# Changing a nanobody against an OB-fold protein, step by step

The target was an OB-fold nucleic acid binding domain-containing protein from an Acidobacteriota bacterium.

Target sequence: MTVATGPGLGGVLLLGLLAGAAPAAGHHAFSAEFDADRPLRLVGTVSRTEWINPHSWIHVDVEGEDGEVVTWAIECGAPNALMRRGLNKNSVPVGTELVIDGFGAKNGSNTANARDITFPDGSQFFVGSSGIGAPYERR

Starting nanobody, numbered sequentially along the chain: QVQLQESGGGLVQAGGSLRLSCKASGITSRFPLVTWYRQAPGKERELVALILGRSSTKTVDSVKGRFTISRDNVQNTVYLEMNNLKPEDTAVYYCNAVRNLTVEDYWGQGTQVTVSS

Predicted structure:
Amino acid sequence: MTVATGPGLGGVLLLGLLAGAAPAAGHHAFSAEFDADRPLRLVGTVSRTEWINPHSWIHVDVEGEDGEVVTWAIECGAPNALMRRGLNKNSVPVGTELVIDGFGAKNGSNTANARDITFPDGSQFFVGSSGIGAPYERR
Amino acid sequence: QVQLQESGGGLVQAGGSLRLSCKASGITSRFPLVTWYRQAPGKERELVALILGRSSTKTVDSVKGRFTISRDNVQNTVYLEMNNLKPEDTAVYYCNAVRNLTVEDYWGQGTQVTVSS
Repeated sequence: MTVATGPGLGGVLLLGLLAGAAPAAGHHAFSAEFDADRPLRLVGTVSRTEWINPHSWIHVDVEGEDGEVVTWAIECGAPNALMRRGLNKNSVPVGTELVIDGFGAKNGSNTANARDITFPDGSQFFVGSSGIGAPYERR
Repeated sequence: QVQLQESGGGLVQAGGSLRLSCKASGITSRFPLVTWYRQAPGKERELVALILGRSSTKTVDSVKGRFTISRDNVQNTVYLEMNNLKPEDTAVYYCNAVRNLTVEDYWGQGTQVTVSS
């Protein structure tokens, strides 16, 4: 992966973590994998979920503006953290349409770190992880 | 470049019907989320109905059974069918749309609905 990114301070942190890090792993610091300055919103249909430590994952099929469907991997908090907030594996069945608010990956992959998910009935859940440097970790 | 245009508002007697349209231009695909809001004088803007993804819809309790949201993907237009209108439905109606991969919302200019008793 080739990353041409602007800010010098962010570049220093990226270089240190890229030397030893796998992409999109939930045990990494937020700022190593995700960009707090690139907020995004996705509307997608759940195709798969993984309720495992240290992070739950929701996979959603997202239709692009060209009509092509791309699957996005959405990193969320640990299963126990989500359960305390009212979510479990039965809350997000395959086929559920969601709005996901979060942050995009620095490496340009179809991966995002979720802050909130919103269901069609309007209910919204904070699903953020405990990653260091996340813009929502104090919520 | 991306623009939303509401139409179909007007003056109608209580018990009547209107169909509002929200037509999108400057984009080749459907918006993944379109929401109708309304704002009566002196009140905060409130959600009325939304259509999410391919088929998910929600209508708030105050208009449930009277208003229906739908879309025509060929014409890239979202409709709000309003039946059995009441004076309390008098407001400016706005459509709001969301695109994927951005946090910016798009808003129409609004269309006035006035329901006389």

All structures and effects on binding described here were predicted by computer, and none was measured in a laboratory.

Step 1. Per the model, binding after S29R+L33I+R99L dropped sharply relative to the starting design, which remained the current lead. The binder's S29 had rested against target E65, and its R99 had formed a salt bridge with the same glutamate. Leucine cannot supply that charge, which may have mattered, but the variant could not be placed reliably on the target and no single change could be blamed.

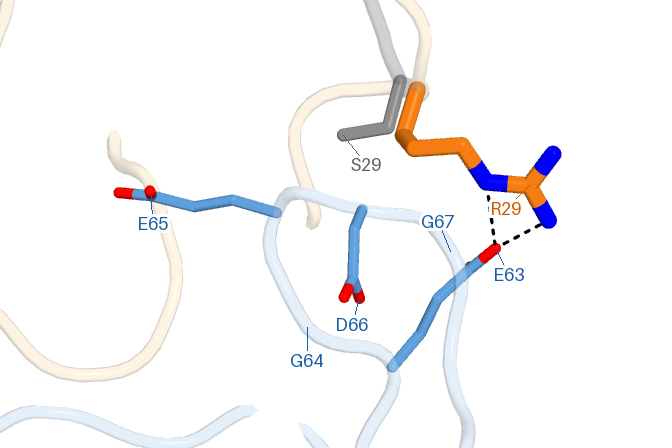
S29R near target E63, G64, E65, D66 and G67, with the old side chain in gray, the new one in orange and target residues in blue. Dashes in these pictures mark polar contacts in a single prediction; the description keeps to bonds found in a majority of the models.

Step 2. Following S56G+V98A+L101G, the nanobody was expected to bind less tightly than the current lead. In CDR2, G56 lost serine's hydrogen bonds to target E97. In CDR3, A98 still touched target R41, and G101 kept its backbone bond to that residue but gave up leucine's packing against target L42 and W72. Stripping away useful side chains probably accounted for the decline.

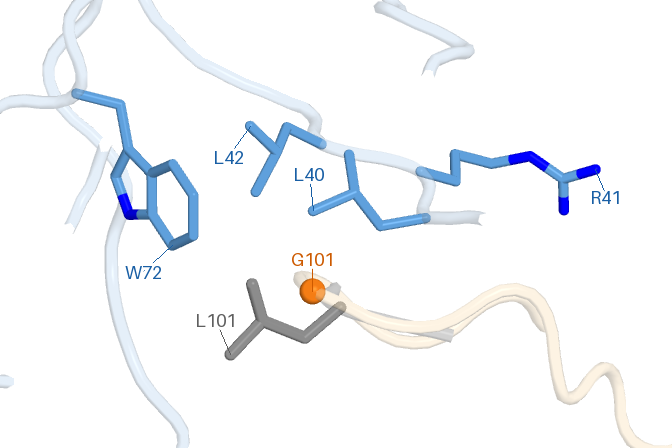
L101G beside target L40, R41, L42 and W72.

Step 3. The R54F+R99N variant was a far worse predicted binder than the current lead, and it yielded no trustworthy bound structure. The binder's R54 had bonded to target E97 through its backbone, something phenylalanine could in principle also do. Suspicion therefore fell again on losing the salt bridge from binder R99 to target E65.

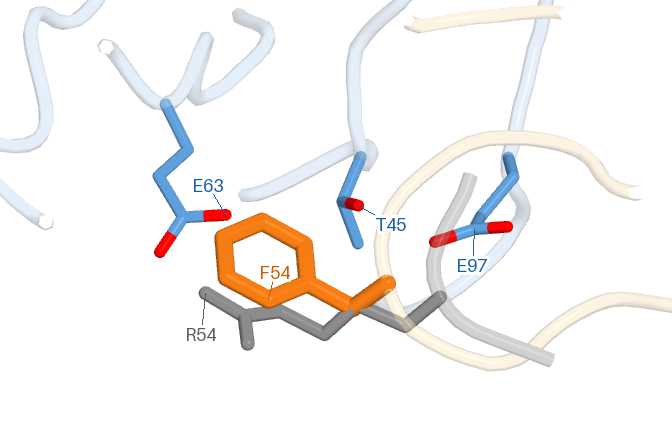
R54F with target T45, E63 and E97.

Step 4. When it came to K58F, modelled binding improved, and this variant became the current lead. The lysine had touched target D121 and hydrogen-bonded to its backbone. Phenylalanine gave up that bond and lay against both P120 and D121, while binder S56 gained packing against target E97. Perhaps a flexible lysine, carrying a charge but forming no salt bridge, had been a costly fit for this target loop.

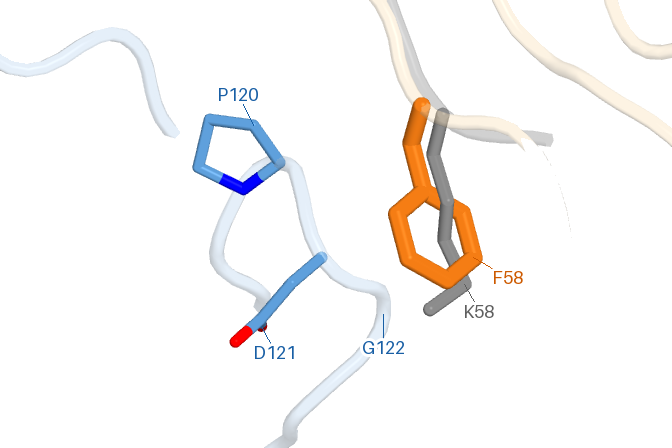
K58F next to target P120, D121 and G122.

Step 5. The computed effect of P32R+L50P+N100D was unfavorable for binding, and the nanobody sat differently on the target. Its R32 reached target E63 and E65 instead of V43, while its P50 met target V43 and V99. Binder N100 had hydrogen-bonded to the backbone of target V43 and E63, but D100 made no lasting contact. Aspartate lacks asparagine's hydrogen-bond donor, and its charge may also have suited this acidic patch poorly.

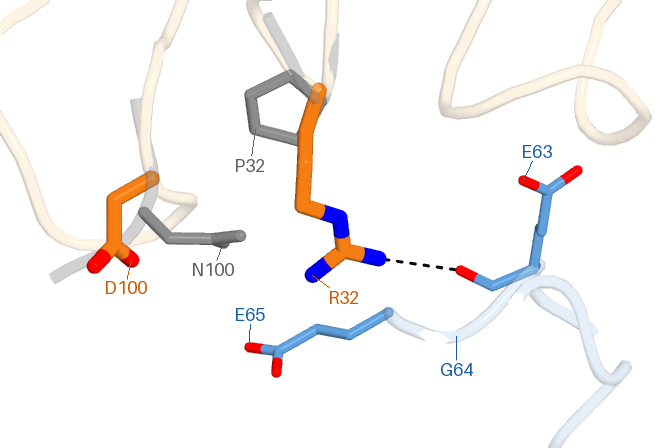
N100D and P32R near target E63, G64 and E65, with the old binder laid onto the new pose.

Step 6. In the model, binding after F58Y+N100W+V103S fell far below that of the current lead, with no dependable placement of the nanobody. Its N100 had fitted against target V62 while bonding to nearby backbone, and its V103 had covered target P39 and L40. A bulky tryptophan and a small polar serine plausibly disrupted this CDR3 grip, though the tyrosine's share was unknown.

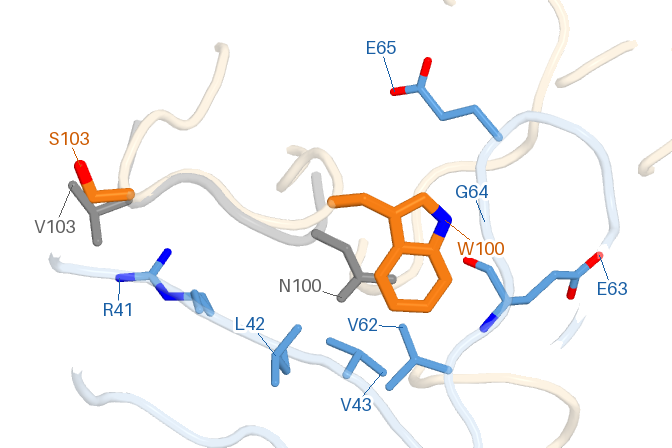
N100W and V103S, laid onto the earlier design's pose, with target R41 to V43 and V62 to E65.

Step 7. With F58W+R99N, the nanobody was predicted to hold the target much less tightly than the current lead. There was no reliable complex to show whether tryptophan fitted against target P120 and D121. Like the earlier variants lacking binder R99, this one had lost a defined binding position, which pointed to the arginine without isolating it.

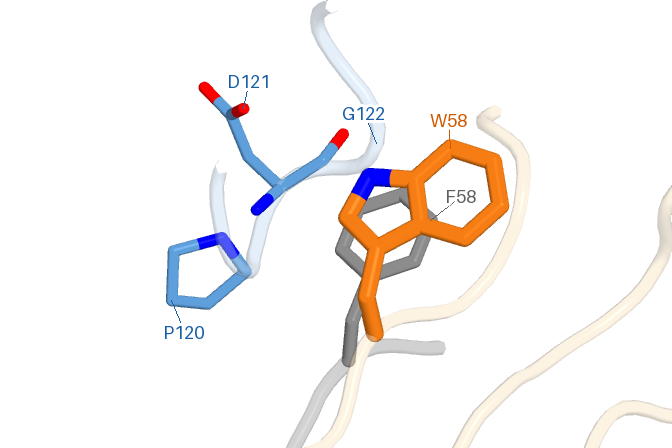
F58W alongside target P120, D121 and G122.

Step 8. The L52R+F58R variant was modelled as a much poorer binder than the current lead. Binder L52 had nestled among target V43, E97, L98, V99 and P120, whereas R52 touched only P120. Binder R58 kept contact with target D121 alone, and the backbone bond from binder S55 to target E97 disappeared. The largely nonpolar patch under position 52 seemed a poor home for a charged side chain.

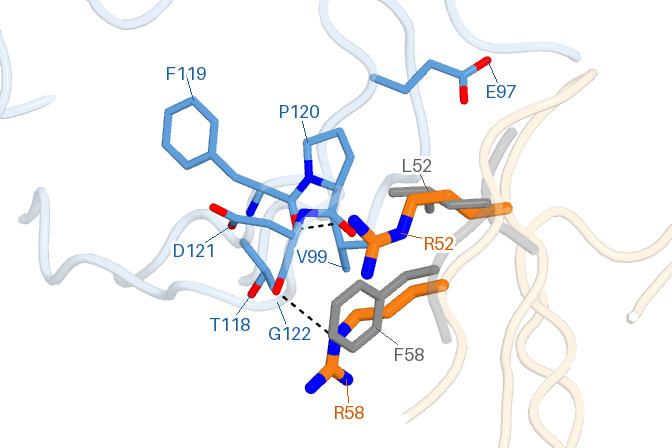
L52R and F58R with target E97, V99 and T118 to G122.

Step 9. As for G53R+S56Q+D105Q, predicted binding got much worse. Binder R53 gained a salt bridge to target E63, but Q56 lost the hydrogen bonds to target E97 and Q105 only grazed target R41. The binder's L52 also lost target V43 and V99, and its S55 let go of E97. The new charge pair apparently could not make up for a loosened CDR2.

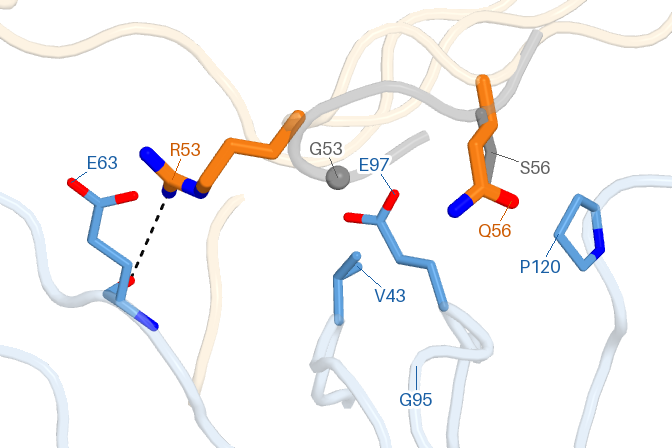
G53R and S56Q among target V43, E63, G95, E97 and P120.

Step 10. V98E had a strongly unfavorable effect on computed binding. The binder's valine had packed against target R41. Glutamate kept that contact and added a salt bridge, while binder D105 lost its own bridge to R41. The change thus merely swapped the arginine's partner, and the likely price was partly burying a charge where a small nonpolar side chain had fitted.

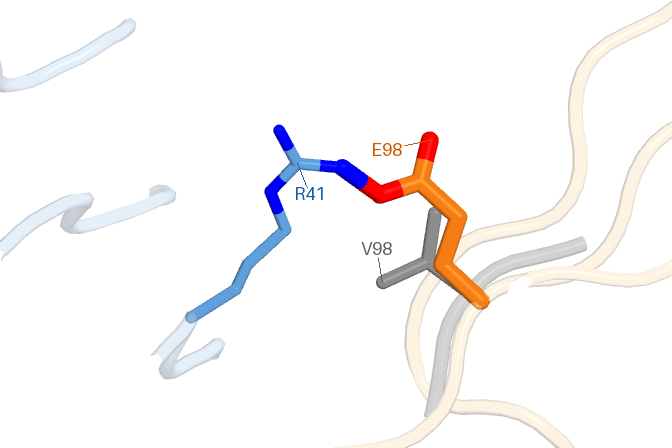
V98E beside target R41.

Step 11. Per the model, binding after P32L+R54Y moved neither clearly up nor down, so the current lead was kept. Binder L32 touched target E63 as well as V43, and binder Y54 hydrogen-bonded to E63 while retaining the backbone bond to target E97. CDR3 packing shifted, and the bridge from binder D105 to target R41 was lost. Either gains and losses cancelled, or these contacts counted for little.

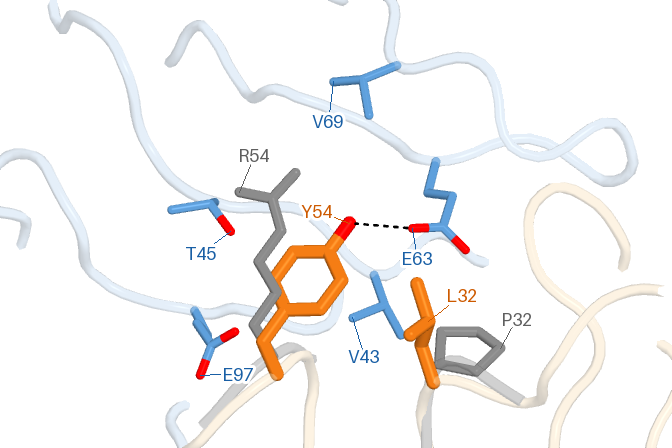
R54Y and P32L with target V43, T45, E63, V69 and E97.

Step 12. Following S29G+T102V, the nanobody was expected to bind about as tightly as the current lead, and neither change was adopted. Its G29 scarcely reached target E65, and its V102 lacked the backbone bond that threonine had made with target R41. Neither original contact appeared essential.

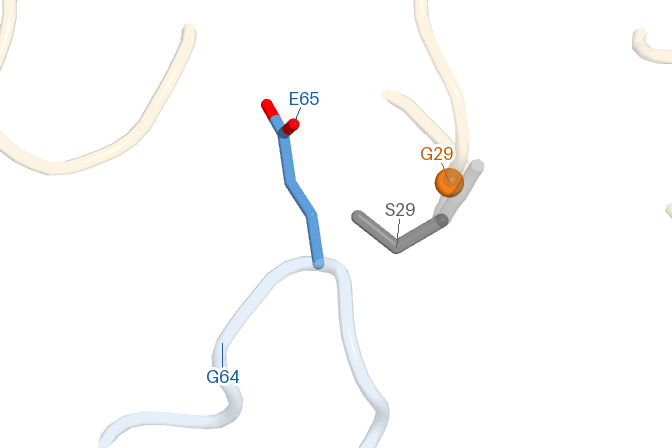
S29G near target G64 and E65.

Step 13. The L52I+D105E variant was a worse predicted binder than the current lead, although both changes were chemically conservative. Of leucine's broad footprint, binder I52 retained only target V99, and binder E105 made no stable contact in place of the bridge to target R41. The binder's F58 gained target G122, but its S55 lost the bond to target E97. Isoleucine branches closer to the backbone, so shape may have mattered as much as hydrophobicity.

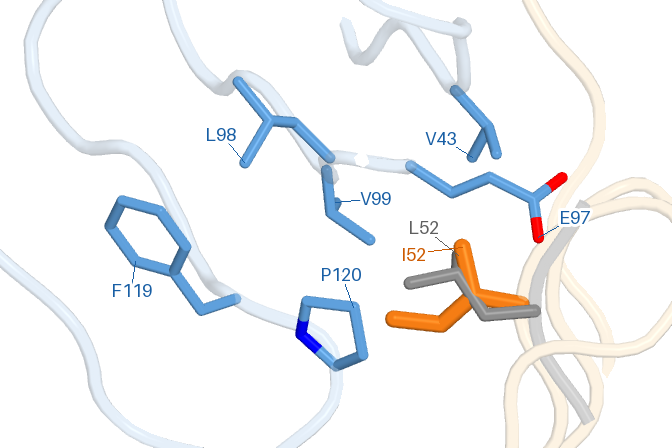
L52I among target V43, E97, L98, V99, F119 and P120.

Step 14. When it came to S29G alone, modelled binding stayed about where it was, and the current lead stood. Removing the binder's serine side chain again left little contact with target E65. This isolated that contact as dispensable and suggested that T102V had also been roughly neutral in step 12.

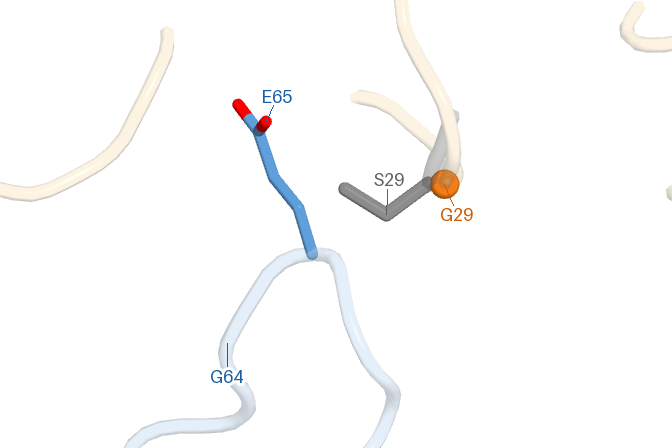
S29G with target G64 and E65.

Step 15. The predicted effect of S55R+L101Y+T102Y was favorable for binding, and all three changes entered the current lead. Binder R55 kept the backbone bond to target E97 and added a hydrogen bond to the backbone of target G95. Binder Y101 preserved leucine's contacts with target R41, L42 and W72, while Y102 lost its backbone bond to R41. The added bond or the larger ring at 101 could have helped, but their contributions were not separated.

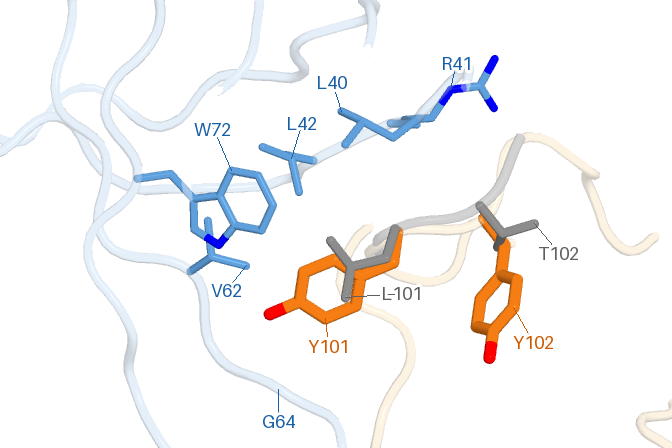
L101Y and T102Y with target L40, R41, L42, V62, G64 and W72.

Step 16. According to the model, binding after F58I+V103Y moved steeply downward from the current lead. Binder I58 touched target P120 and D121, but Y103 reached only target P39, where valine had also covered L40. Binder L52 lost target L98 as well. Tyrosine may have been too large for the valine's site, although these modest contact losses did not fully explain so large a drop.

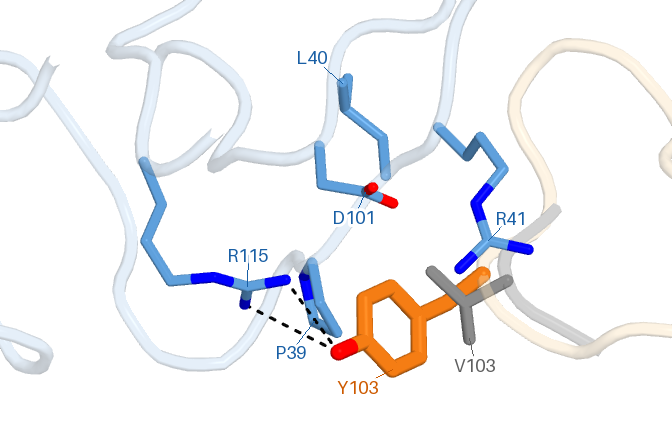
V103Y near target P39, L40, R41, D101 and R115.

Step 17. With F31L+L33F, the nanobody was predicted to bind more tightly, and the variant became the current lead. Binder position 31 had no persistent target contact before or after. At binder position 33, leucine had only brushed target V43 and V99, whereas phenylalanine packed against V99. The larger ring possibly filled a gap, even as binder L52 lost target V43 and P120, but an indirect effect of F31L could not be excluded.

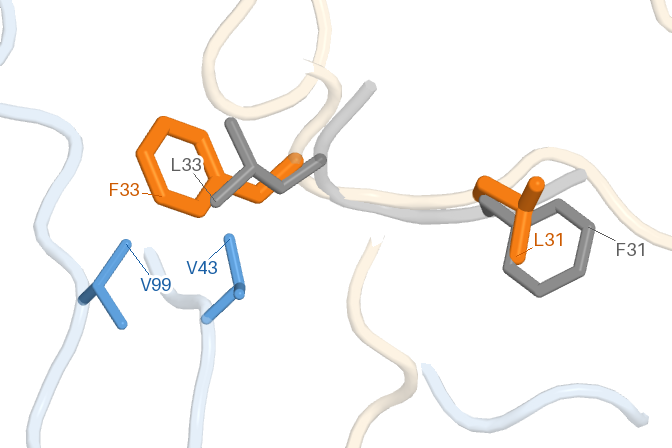
L33F and F31L with target V43 and V99.

Step 18. The F58N variant was computed to be about as good a binder as the current lead, and it was not carried forward. Asparagine kept the contact with target D121 and hydrogen-bonded to its backbone, while binder L52 regained target P120. An aromatic ring was evidently not required here. Since the original lysine had made the same contacts with D121, contacts alone did not explain this position's preferences.

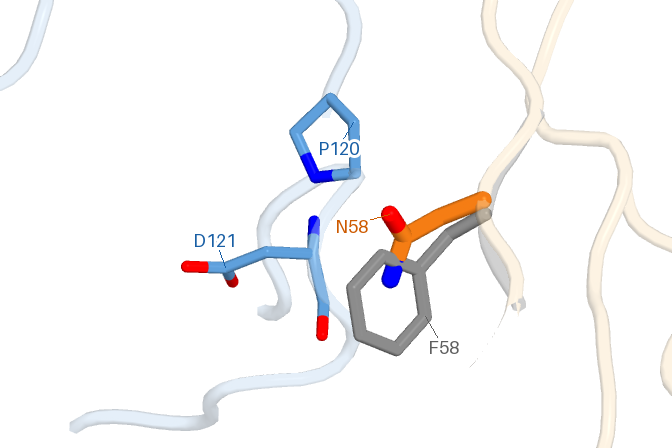
F58N beside target P120 and D121.

The best design overall came from step 17 and carried F31L+L33F+S55R+K58F+L101Y+T102Y. It was predicted to bind far better than the starting nanobody, and its interface was modelled with confidence.

Final sequence: QVQLQESGGGLVQAGGSLRLSCKASGITSRLPFVTWYRQAPGKERELVALILGRRSTFTVDSVKGRFTISRDNVQNTVYLEMNNLKPEDTAVYYCNAVRNYYVEDYWGQGTQVTVSS

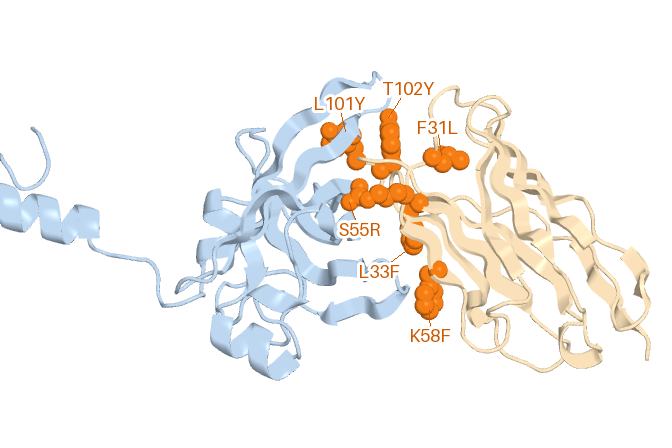
The whole final complex, with the target in pale blue, the binder in pale orange and the side chains that differ from the start as orange spheres.

Taken together, the predictions favored a CDR3 fitted along the target strand from P39 to V43. That meant a compact valine at binder position 98 against target R41, and another at 103 against target P39 and L40. Between them, the favored binder had asparagine at 100 to bond with the target's backbone, and a substantial side chain such as tyrosine at 101 to cover target L42 and W72. Complementary charges surrounded this strand: binder R99 paired with target E65, binder R30 and R54 with target E63, and binder D105, perhaps less critically, with target R41.

On the neighboring target strand, the predictions favored leucine at binder position 52 and phenylalanine at 33 over target V99, with binder R55 and S56 hydrogen-bonding around target G95 and E97. At binder position 58, phenylalanine did better than lysine, and asparagine later did about as well as phenylalanine. Binder positions 29 and 102 tolerated change.

The clearest thing to avoid was glutamate at binder position 98, which sharply reduced predicted binding on its own despite forming a salt bridge. Combined changes also argued, less directly, against removing the binder's R99, replacing its N100 or V103, trimming positions 56 and 101 to glycine, or putting charge or a different branching pattern at position 52.